# Designing an antibody Fv against a bacterial WYL domain-containing protein

How can an antibody cover exposed aromatic rings while also satisfying the charges around them? That is the problem posed by this site on a bacterial WYL domain-containing protein. A helical stretch mixes arginines with a phenylalanine and a tyrosine, and the neighbouring strand and loop are rich in acidic side chains.

Target sequence: MVHLKVRFNRRAAFRVYDELNTNITEDEDGNLYTEIEIPNDYNLYNYVFFFGDLVEVLEPEEIRIKIKKMINKIAQKYIT

Starting antibody Fv: VH: EVQLQESGPSLVKPSQTLSLTCSVTGDSVTRLRWSWIRKFPGNKLEYMGYIGRKGKTLYHPSLKSRISITRDTSKNQYYLQLNSVTTEDTATYYCASLHHDVWGAGTTVTVSS VL: DIVLTQSPATLSVTPGDSVSLSCRASQSIDHFLHWYQQKSHESPRLLIKYVKFLMSGIPSRFSGSGSGTDFTLSINSVETEDFGMYFCQQSETKLVTFGGGTKLEIK

A model of the two together, with the target as the first chain:
Amino acid sequence: MVHLKVRFNRRAAFRVYDELNTNITEDEDGNLYTEIEIPNDYNLYNYVFFFGDLVEVLEPEEIRIKIKKMINKIAQKYIT
Amino acid sequence: EVQLQESGPSLVKPSQTLSLTCSVTGDSVTRLRWSWIRKFPGNKLEYMGYIGRKGKTLYHPSLKSRISITRDTSKNQYYLQLNSVTTEDTATYYCASLHHDVWGAGTTVTVSS
Amino acid sequence: DIVLTQSPATLSVTPGDSVSLSCRASQSIDHFLHWYQQKSHESPRLLIKYVKFLMSGIPSRFSGSGSGTDFTLSINSVETEDFGMYFCQQSETKLVTFGGGTKLEIK
């Protein structure tokens, strides 16, 4: 299990509020901040990629690096 | 459970200021985005604007010169102020948290001399 | 400003009929389109989020479809409790907007 701090784009708000508990806060642009516990395996990638560019993992840095590496691998499939 | 209730006058004269209160229970007026929406006699809905967590507001462009949305954290309330009303402002006014699908019951305001 | 145009303005039907309500956006809103119902003397309530996802407790006779600029709310076999106003609402922009509404009424 890993503890993530995440930011969701405001466009995801109806889904985020429907699926997550009361510890969600909004910034002035409507973006949503919360913390989640998730297995540090493919469930983490499934969760992130389900939202596409509507989610960003803010912490921990270790997870940000893992996501960046996966995104780069995916991007290479479409460059060559 | 979040509950919202509007209060204020049911009759306002043209050129006066319409002032409404939304009382929030079950959550803090500072935690989420809180909206005002109105329904005209022809059954049209207009999103008027919101006040966000840190007090920043966003207003419908057609209302920008006349509208103010404010809050009072000690009373857990937020407010609508609409200046220089005309008969075209006659409507049912709702306070709401859209993303939670929570609405007040609405309060009908008639603008008439 | 994103304008949502709903048609028809009024739809008169007999219970048991199936109907479709249209919402057209002035520019692409992708899938950030939601449907509300408002019955007489009630506040609006959310029926469907993100085009096609029914809110909890909404009967399966309701469905939604579309993407981009053209969206449809369908009611299969209208029941008497379904009469009232229906609104689409977009959340692509920070300032959300509502459509003009369709009144579903008994013929």

Residues are numbered sequentially along each chain, without an antibody numbering scheme. All structures and binding effects here are computed predictions, and none is an experimental finding.

At the start, the light chain lies mainly against the target helix, from Arg10 to Asp18. The heavy chain shares target Phe14 with it and also reaches Tyr17 and the stretch from Ile24 to Glu28. Each variant is made from the best design so far and compared with it.

## 1. Heavy-chain H100Q and light-chain T93S

Heavy-chain His100 rests against target Tyr17, and the backbone of light-chain Thr93 hydrogen-bonds to target Arg10. Are these mutations harmful or helpful?

Result: Neither, according to the prediction, and they are not kept. Ser93 preserves the bond, as expected for one made by the backbone. Gln100 only grazes target Tyr17, which suggests that close packing here is dispensable.

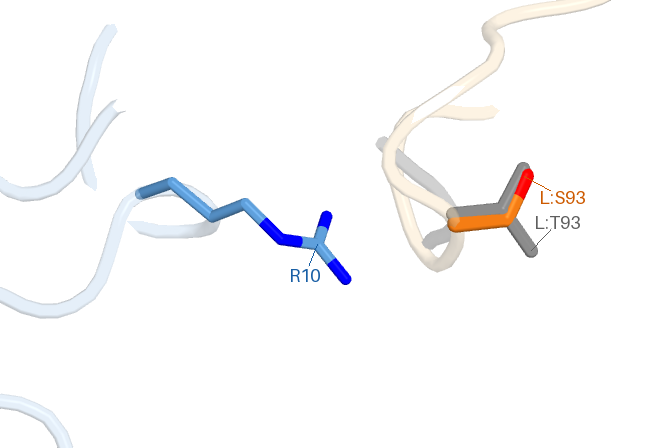
Light-chain T93S near target Arg10, with the old side chain gray, the new one orange and the target blue. Throughout, dashed lines are the polar contacts of just the one model drawn; the text follows the consensus of the predictions, so the two can differ.

## 2. Heavy-chain G52K and G55A

Both glycines sit in CDR-H2 and brush target Glu28. Does replacing them help, hurt or make no difference?

Result: It hurts predicted binding, so both glycines stay. Lys52 forms a salt bridge with target Glu26 and bonds to the Asp27 backbone, while Ala55 makes no lasting contact. However, heavy-chain Lys54 and Lys56 lose their backbone hydrogen bonds to target Glu28. The loop may shift at a cost that exceeds the gains.

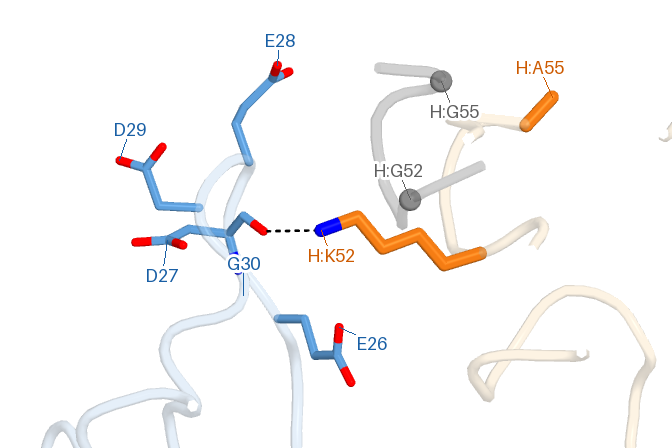
Heavy-chain G52K and G55A beside target Glu26 through Gly30.

## 3. Light-chain F32V and S91I

Light-chain Phe32 lies against target Arg11 and Leu54, while Ser91 lightly touches target Arg10, Arg11 and Phe14. Does this pair favour predicted binding or disfavour it?

Result: It strongly disfavours predicted binding and is dropped. The complex cannot be modelled reliably, so the new contacts are unknown. Loss of the ring, crowding by isoleucine or both could be responsible.

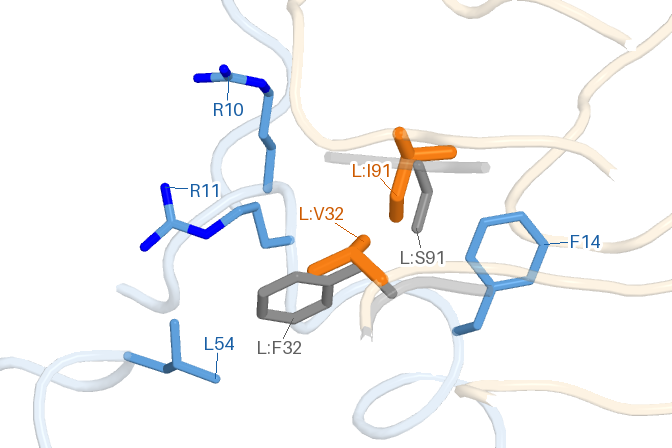
Light-chain S91I and F32V with target Arg10, Arg11, Phe14 and Leu54.

## 4. Light-chain V96F

Light-chain Val96, in CDR-L3, has no consistent contact with the target. Would one expect the V96F variant to bind less well than the best design so far?

Result: No, much better binding is expected, and V96F is carried forward. Phe96 packs against target Phe14, probably because its ring spans a gap that valine cannot. Elsewhere, heavy-chain Arg53 replaces Arg31 in bonding to the target Ile24 backbone, and heavy-chain Leu32 and Lys54 lose contacts.

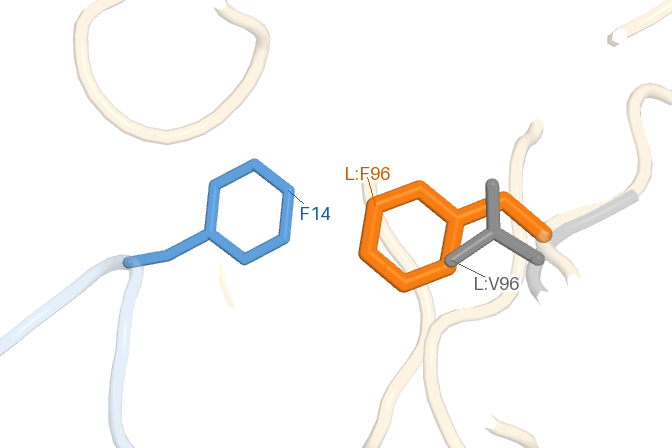
Light-chain V96F with target Phe14.

## 5. Heavy-chain L98T with light-chain F32Y and F53K

Heavy-chain Leu98 skims target Phe14. Light-chain Phe32 covers target Arg11 and Leu54, and light-chain Phe53 just reaches target Arg15. How would you characterise the modelled binding after these mutations?

Result: Greatly impaired, the prediction says, and none is kept. Thr98 still skims target Phe14, Tyr32 keeps Arg11 but loses Leu54, and Lys53 finds no stable partner. All three add polarity, which may weaken nonpolar packing, but their effects cannot be separated.

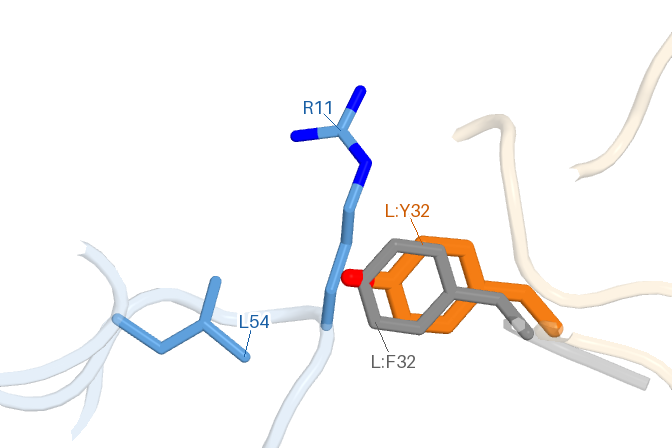
Light-chain F32Y with target Arg11 and Leu54.

## 6. Heavy-chain L98F

Heavy-chain Leu98, in CDR-H3, makes only marginal contact with target Phe14. Does computed binding rise with phenylalanine in its place?

Result: No, predicted binding falls sharply, and leucine stays. The antibody adopts a different pose, with Phe98 grazing target Asp27 and Glu28. The ring may not fit the original arrangement, so being near an aromatic residue does not guarantee room for another.

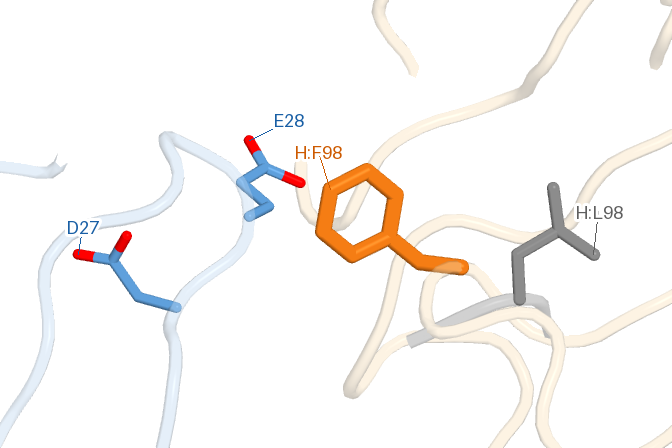
Heavy-chain L98F with target Asp27 and Glu28, the old binder laid onto the new pose.

## 7. Heavy-chain R53K, K54R and H99Y

Heavy-chain Arg53 bonds to the target Ile24 backbone and lies against Thr25 and Glu26. Heavy-chain Lys54 now has no regular partner, while His99 contacts target Ala13, Phe14 and Tyr17. Is this combination harmful or helpful?

Result: Helpful, in the prediction, and all three are carried forward. Lys53 keeps the contacts with target Ile24 and Glu26 and adds packing and a hydrogen bond to Tyr17. Arg54 rests on target Asp27 and forms a salt bridge with Glu28. Tyr99 covers the same residues as histidine did. The new polar contacts or the larger ring could explain the gain.

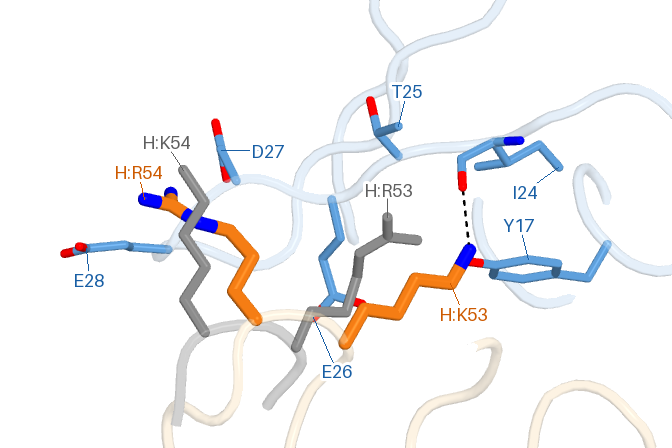
Heavy-chain R53K and K54R with target Tyr17 and Ile24 through Glu28.

## 8. Heavy-chain K56D

Heavy-chain Lys56 lies against target Glu28 and forms a salt bridge with it. Does reversing the lysine's charge help, hurt or prove neutral?

Result: It is about neutral for predicted binding and is not adopted. Asp56 hardly touches target Glu28. The lost bridge may be worth little because water competes well for surface charges.

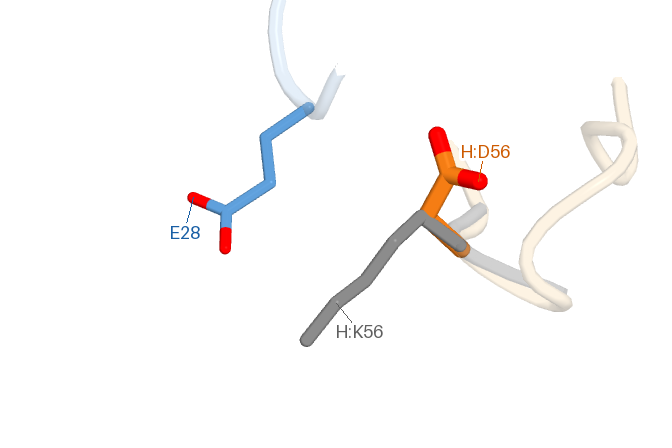
Heavy-chain K56D with target Glu28.

## 9. Light-chain F32Y, H34F and Y50K

Light-chain Phe32 contacts target Arg11 and Leu54, and His34 contacts target Phe14. Light-chain Tyr50 packs against the helix and hydrogen-bonds to the backbone of target Arg11, Ala12, Phe14 and Arg15. Do these mutations favour modelled binding or disfavour it?

Result: They are predicted to disfavour it heavily and are discarded. No trustworthy pose emerges. Losing the Tyr50 network is a plausible cause, although the other mutations may contribute.

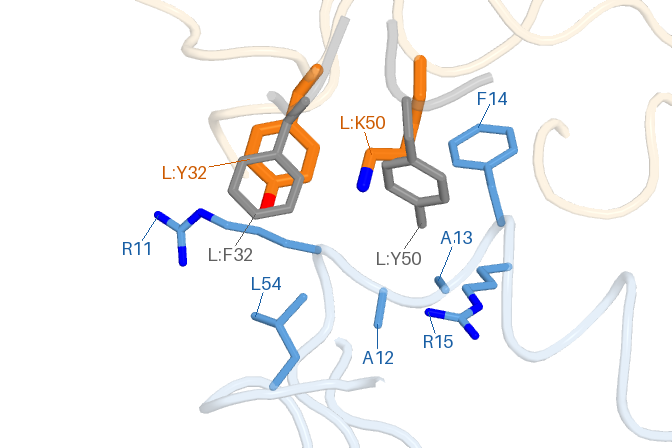
Light-chain Y50K and F32Y with target Arg11 through Arg15 and Leu54.

## 10. Heavy-chain R31S

Heavy-chain Arg31, in CDR-H1, no longer has a lasting target contact. Is the serine variant predicted to bind less well than the best design so far?

Result: No, comparable binding is predicted, and arginine remains. Ser31 also makes no regular contact, which probably explains the indifference.

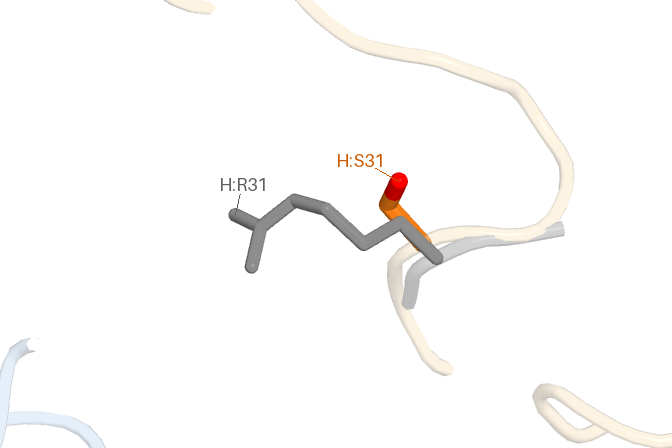
Heavy-chain R31S, with no target residue close enough to draw.

## 11. Light-chain D30S

Light-chain Asp30, in CDR-L1, does not consistently touch the target. How would you describe the expected binding once its charge is removed?

Result: Essentially unchanged in the model, so aspartate stays. Ser30 does not engage the target either, suggesting that this charge matters little.

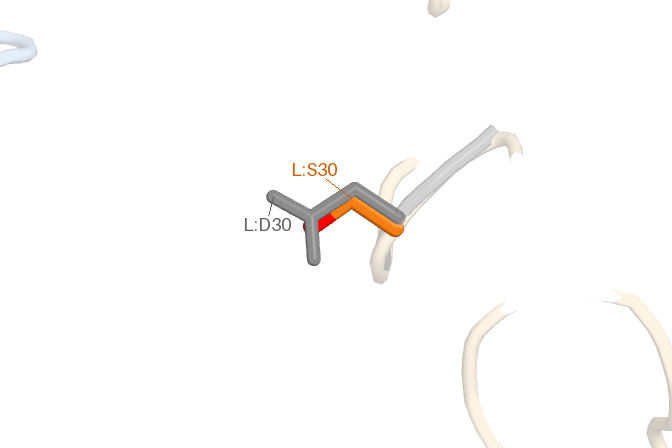
Light-chain D30S, with no target residue near enough to show.

## 12. Heavy-chain Y99Q and light-chain F32Y

Heavy-chain Tyr99 covers target Ala13, Phe14 and Tyr17, while light-chain Phe32 meets target Arg11 and Leu54. Does predicted binding rise when both are replaced?

Result: No, computed binding falls steeply, and the variant is rejected. In the altered pose, Gln99 merely brushes target Glu26 through Glu28, and Tyr32 packs against target Arg10 and bonds to its backbone. Heavy-chain Arg33 loses its salt bridge to target Glu26, and heavy-chain Lys53 leaves target Tyr17. Either mutation could be unsettling the wider interface.

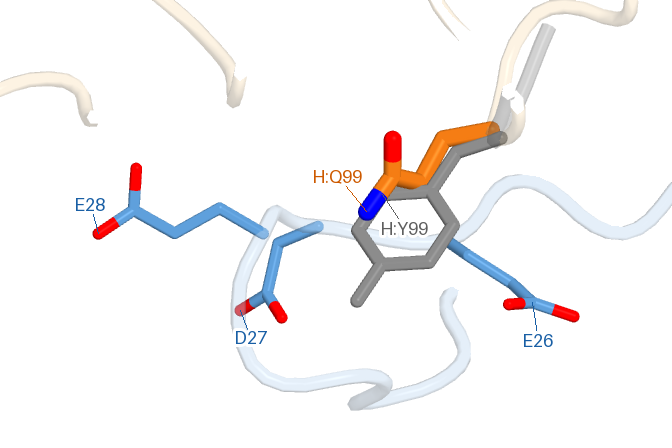
Heavy-chain Y99Q with target Glu26, Asp27 and Glu28, the old binder laid onto the new pose.

## 13. Heavy-chain Y99V

Here only heavy-chain Tyr99 changes, where it meets target Ala13, Phe14 and Tyr17. Is a small hydrophobic side chain harmful or helpful?

Result: Very harmful, by prediction, so tyrosine is retained. Val99 touches the same residues, but heavy-chain Lys53 stops packing against target Tyr17. Valine probably fills this space less completely than a ring does, even with the same neighbours.

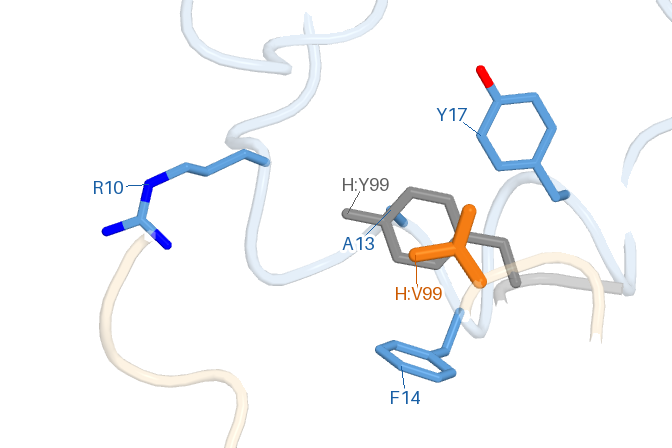
Heavy-chain Y99V with target Arg10, Ala13, Phe14 and Tyr17.

## 14. Light-chain Y50R, F53L and Q89L

In the light chain, Tyr50 bonds to the target helix backbone, Phe53 now rests on target Arg15, and Gln89 grazes target Phe14. Does this set help, hurt or change nothing?

Result: It hurts predicted binding badly and is not kept. Arg50 lacks the backbone bonds and lies against the like charge of target Arg15. Neither leucine makes a lasting contact, and light-chain Glu92 and heavy-chain Leu98 lose contacts with the helix. Lost hydrogen bonds and repulsion are likely causes, though Y50R is not tested alone.

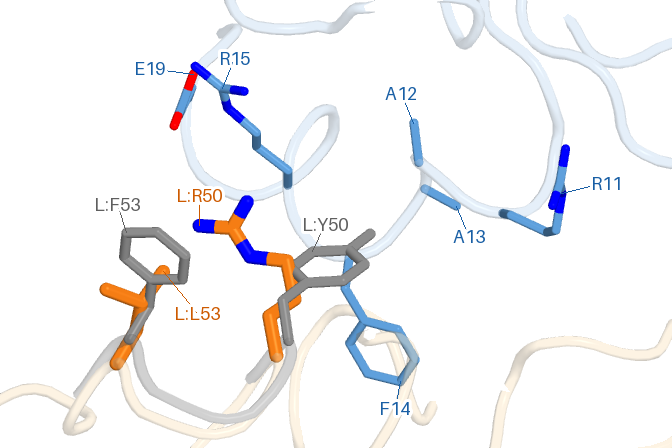
Light-chain Y50R and F53L with target Arg11 through Arg15 and Glu19.

## 15. Heavy-chain L32Q and G52S

Heavy-chain Leu32 has no stable target contact at this stage, and Gly52 just reaches target Glu26. Do these polar replacements favour computed binding or disfavour it?

Result: They favour predicted binding, and both are carried forward. Gln32 still lacks a regular partner and Ser52 only brushes target Glu26, so the contacts do not explain the gain.

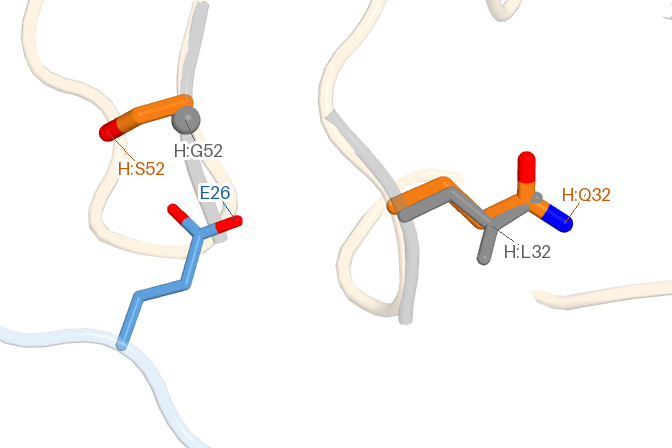
Heavy-chain G52S and L32Q with target Glu26.

## 16. Heavy-chain K56D and light-chain F53G

Heavy-chain Lys56 now only skims target Glu28, while light-chain Phe53 lies against target Arg15. Would one expect this variant to bind less well?

Result: No, similar binding is expected, and the best design so far stands. Asp56 remains marginal, and Gly53 gives up the contact with target Arg15. Neither original side chain seems essential.

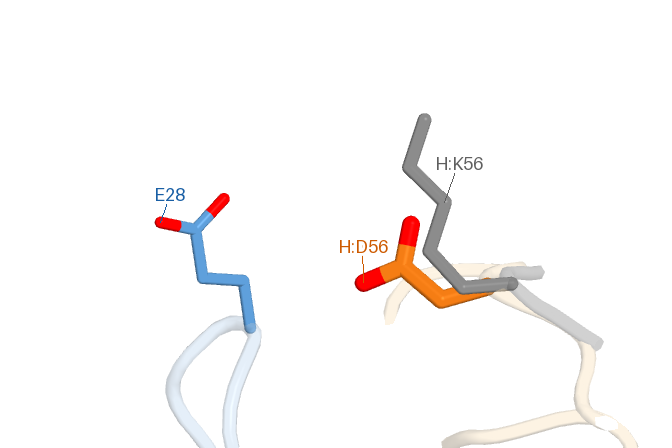
Heavy-chain K56D beside target Glu28.

## 17. Light-chain S91Q, K94R and F96L

Light-chain Ser91 and Phe96 both pack against target Phe14. Light-chain Lys94 contacts target Arg10 and forms a salt bridge with Asp29. How would you characterise the modelled binding after these CDR-L3 mutations?

Result: Impaired, in the prediction, and the variant is set aside. Gln91 adds hydrogen bonds to target Arg10 and packs against Arg11 and Phe14. However, Arg94 loses target Asp29, and both Leu96 and heavy-chain Leu98 lose their packing against target Phe14. These losses probably outweigh the new bonds, consistent with variant 4.

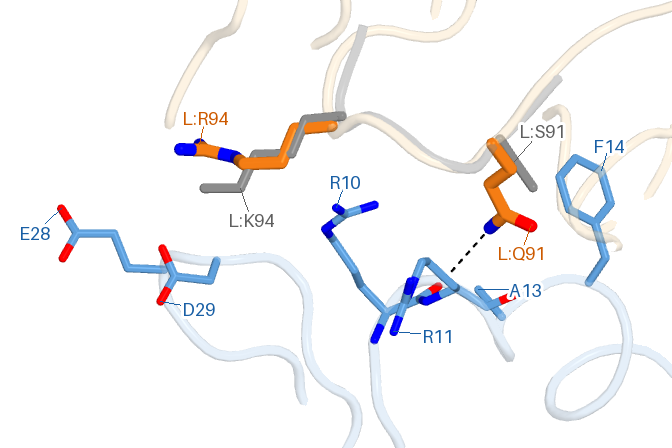
Light-chain S91Q and K94R with target Arg10, Arg11, Phe14 and Asp29 among the residues drawn.

## What this target wants from a binder

The best design overall is variant 15, which carries light-chain V96F and heavy-chain L32Q, G52S, R53K, K54R and H99Y. It is predicted to bind far better than the starting design, and its interface is modelled with confidence.

Final sequence: VH: EVQLQESGPSLVKPSQTLSLTCSVTGDSVTRQRWSWIRKFPGNKLEYMGYISKRGKTLYHPSLKSRISITRDTSKNQYYLQLNSVTTEDTATYYCASLYHDVWGAGTTVTVSS VL: DIVLTQSPATLSVTPGDSVSLSCRASQSIDHFLHWYQQKSHESPRLLIKYVKFLMSGIPSRFSGSGSGTDFTLSINSVETEDFGMYFCQQSETKLFTFGGGTKLEIK

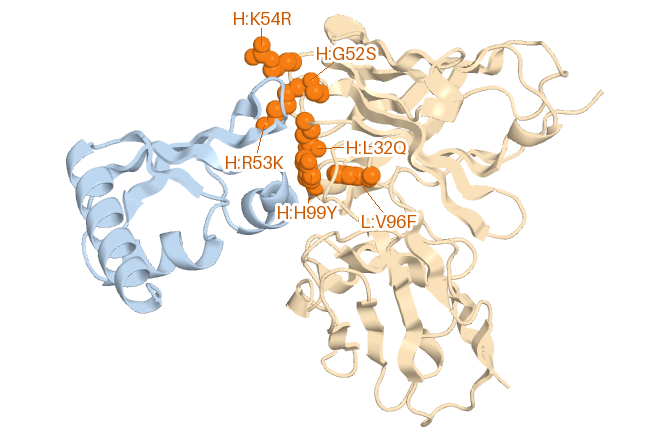
The whole final complex, with the target pale blue, the binder pale orange and side chains that differ from the start as orange spheres.

Above all, the predictions favour enclosing target Phe14. Single mutations support aromatic rings at light-chain 96 and at heavy-chain 99, which also covers target Ala13 and Tyr17. Light-chain His34, Leu46 and Ser91 and heavy-chain Leu98 add to the enclosure.

Along the helix, they favour keeping light-chain Tyr50 for its hydrogen bonds to the target backbone, and light-chain Phe32 against target Arg11 and Leu54. Every variant that alters either fares much worse, although always alongside other mutations.

Around this core, the favoured design pairs opposite charges. Heavy-chain Arg33, Lys53 and Arg54 face target Glu26 through Glu28, while light-chain Lys49, Glu92 and Lys94 pair with target Asp18, Arg11 and Asp29, respectively. Heavy-chain positions 31, 56 and 100 and light-chain positions 30, 53 and 93 each tolerate at least one substitution.

The predictions argue against shrinking the central rings or putting phenylalanine at heavy-chain 98. Less directly, they also argue against placing positive charge beside target Arg15, or enlarging both heavy-chain glycines at 52 and 55 together.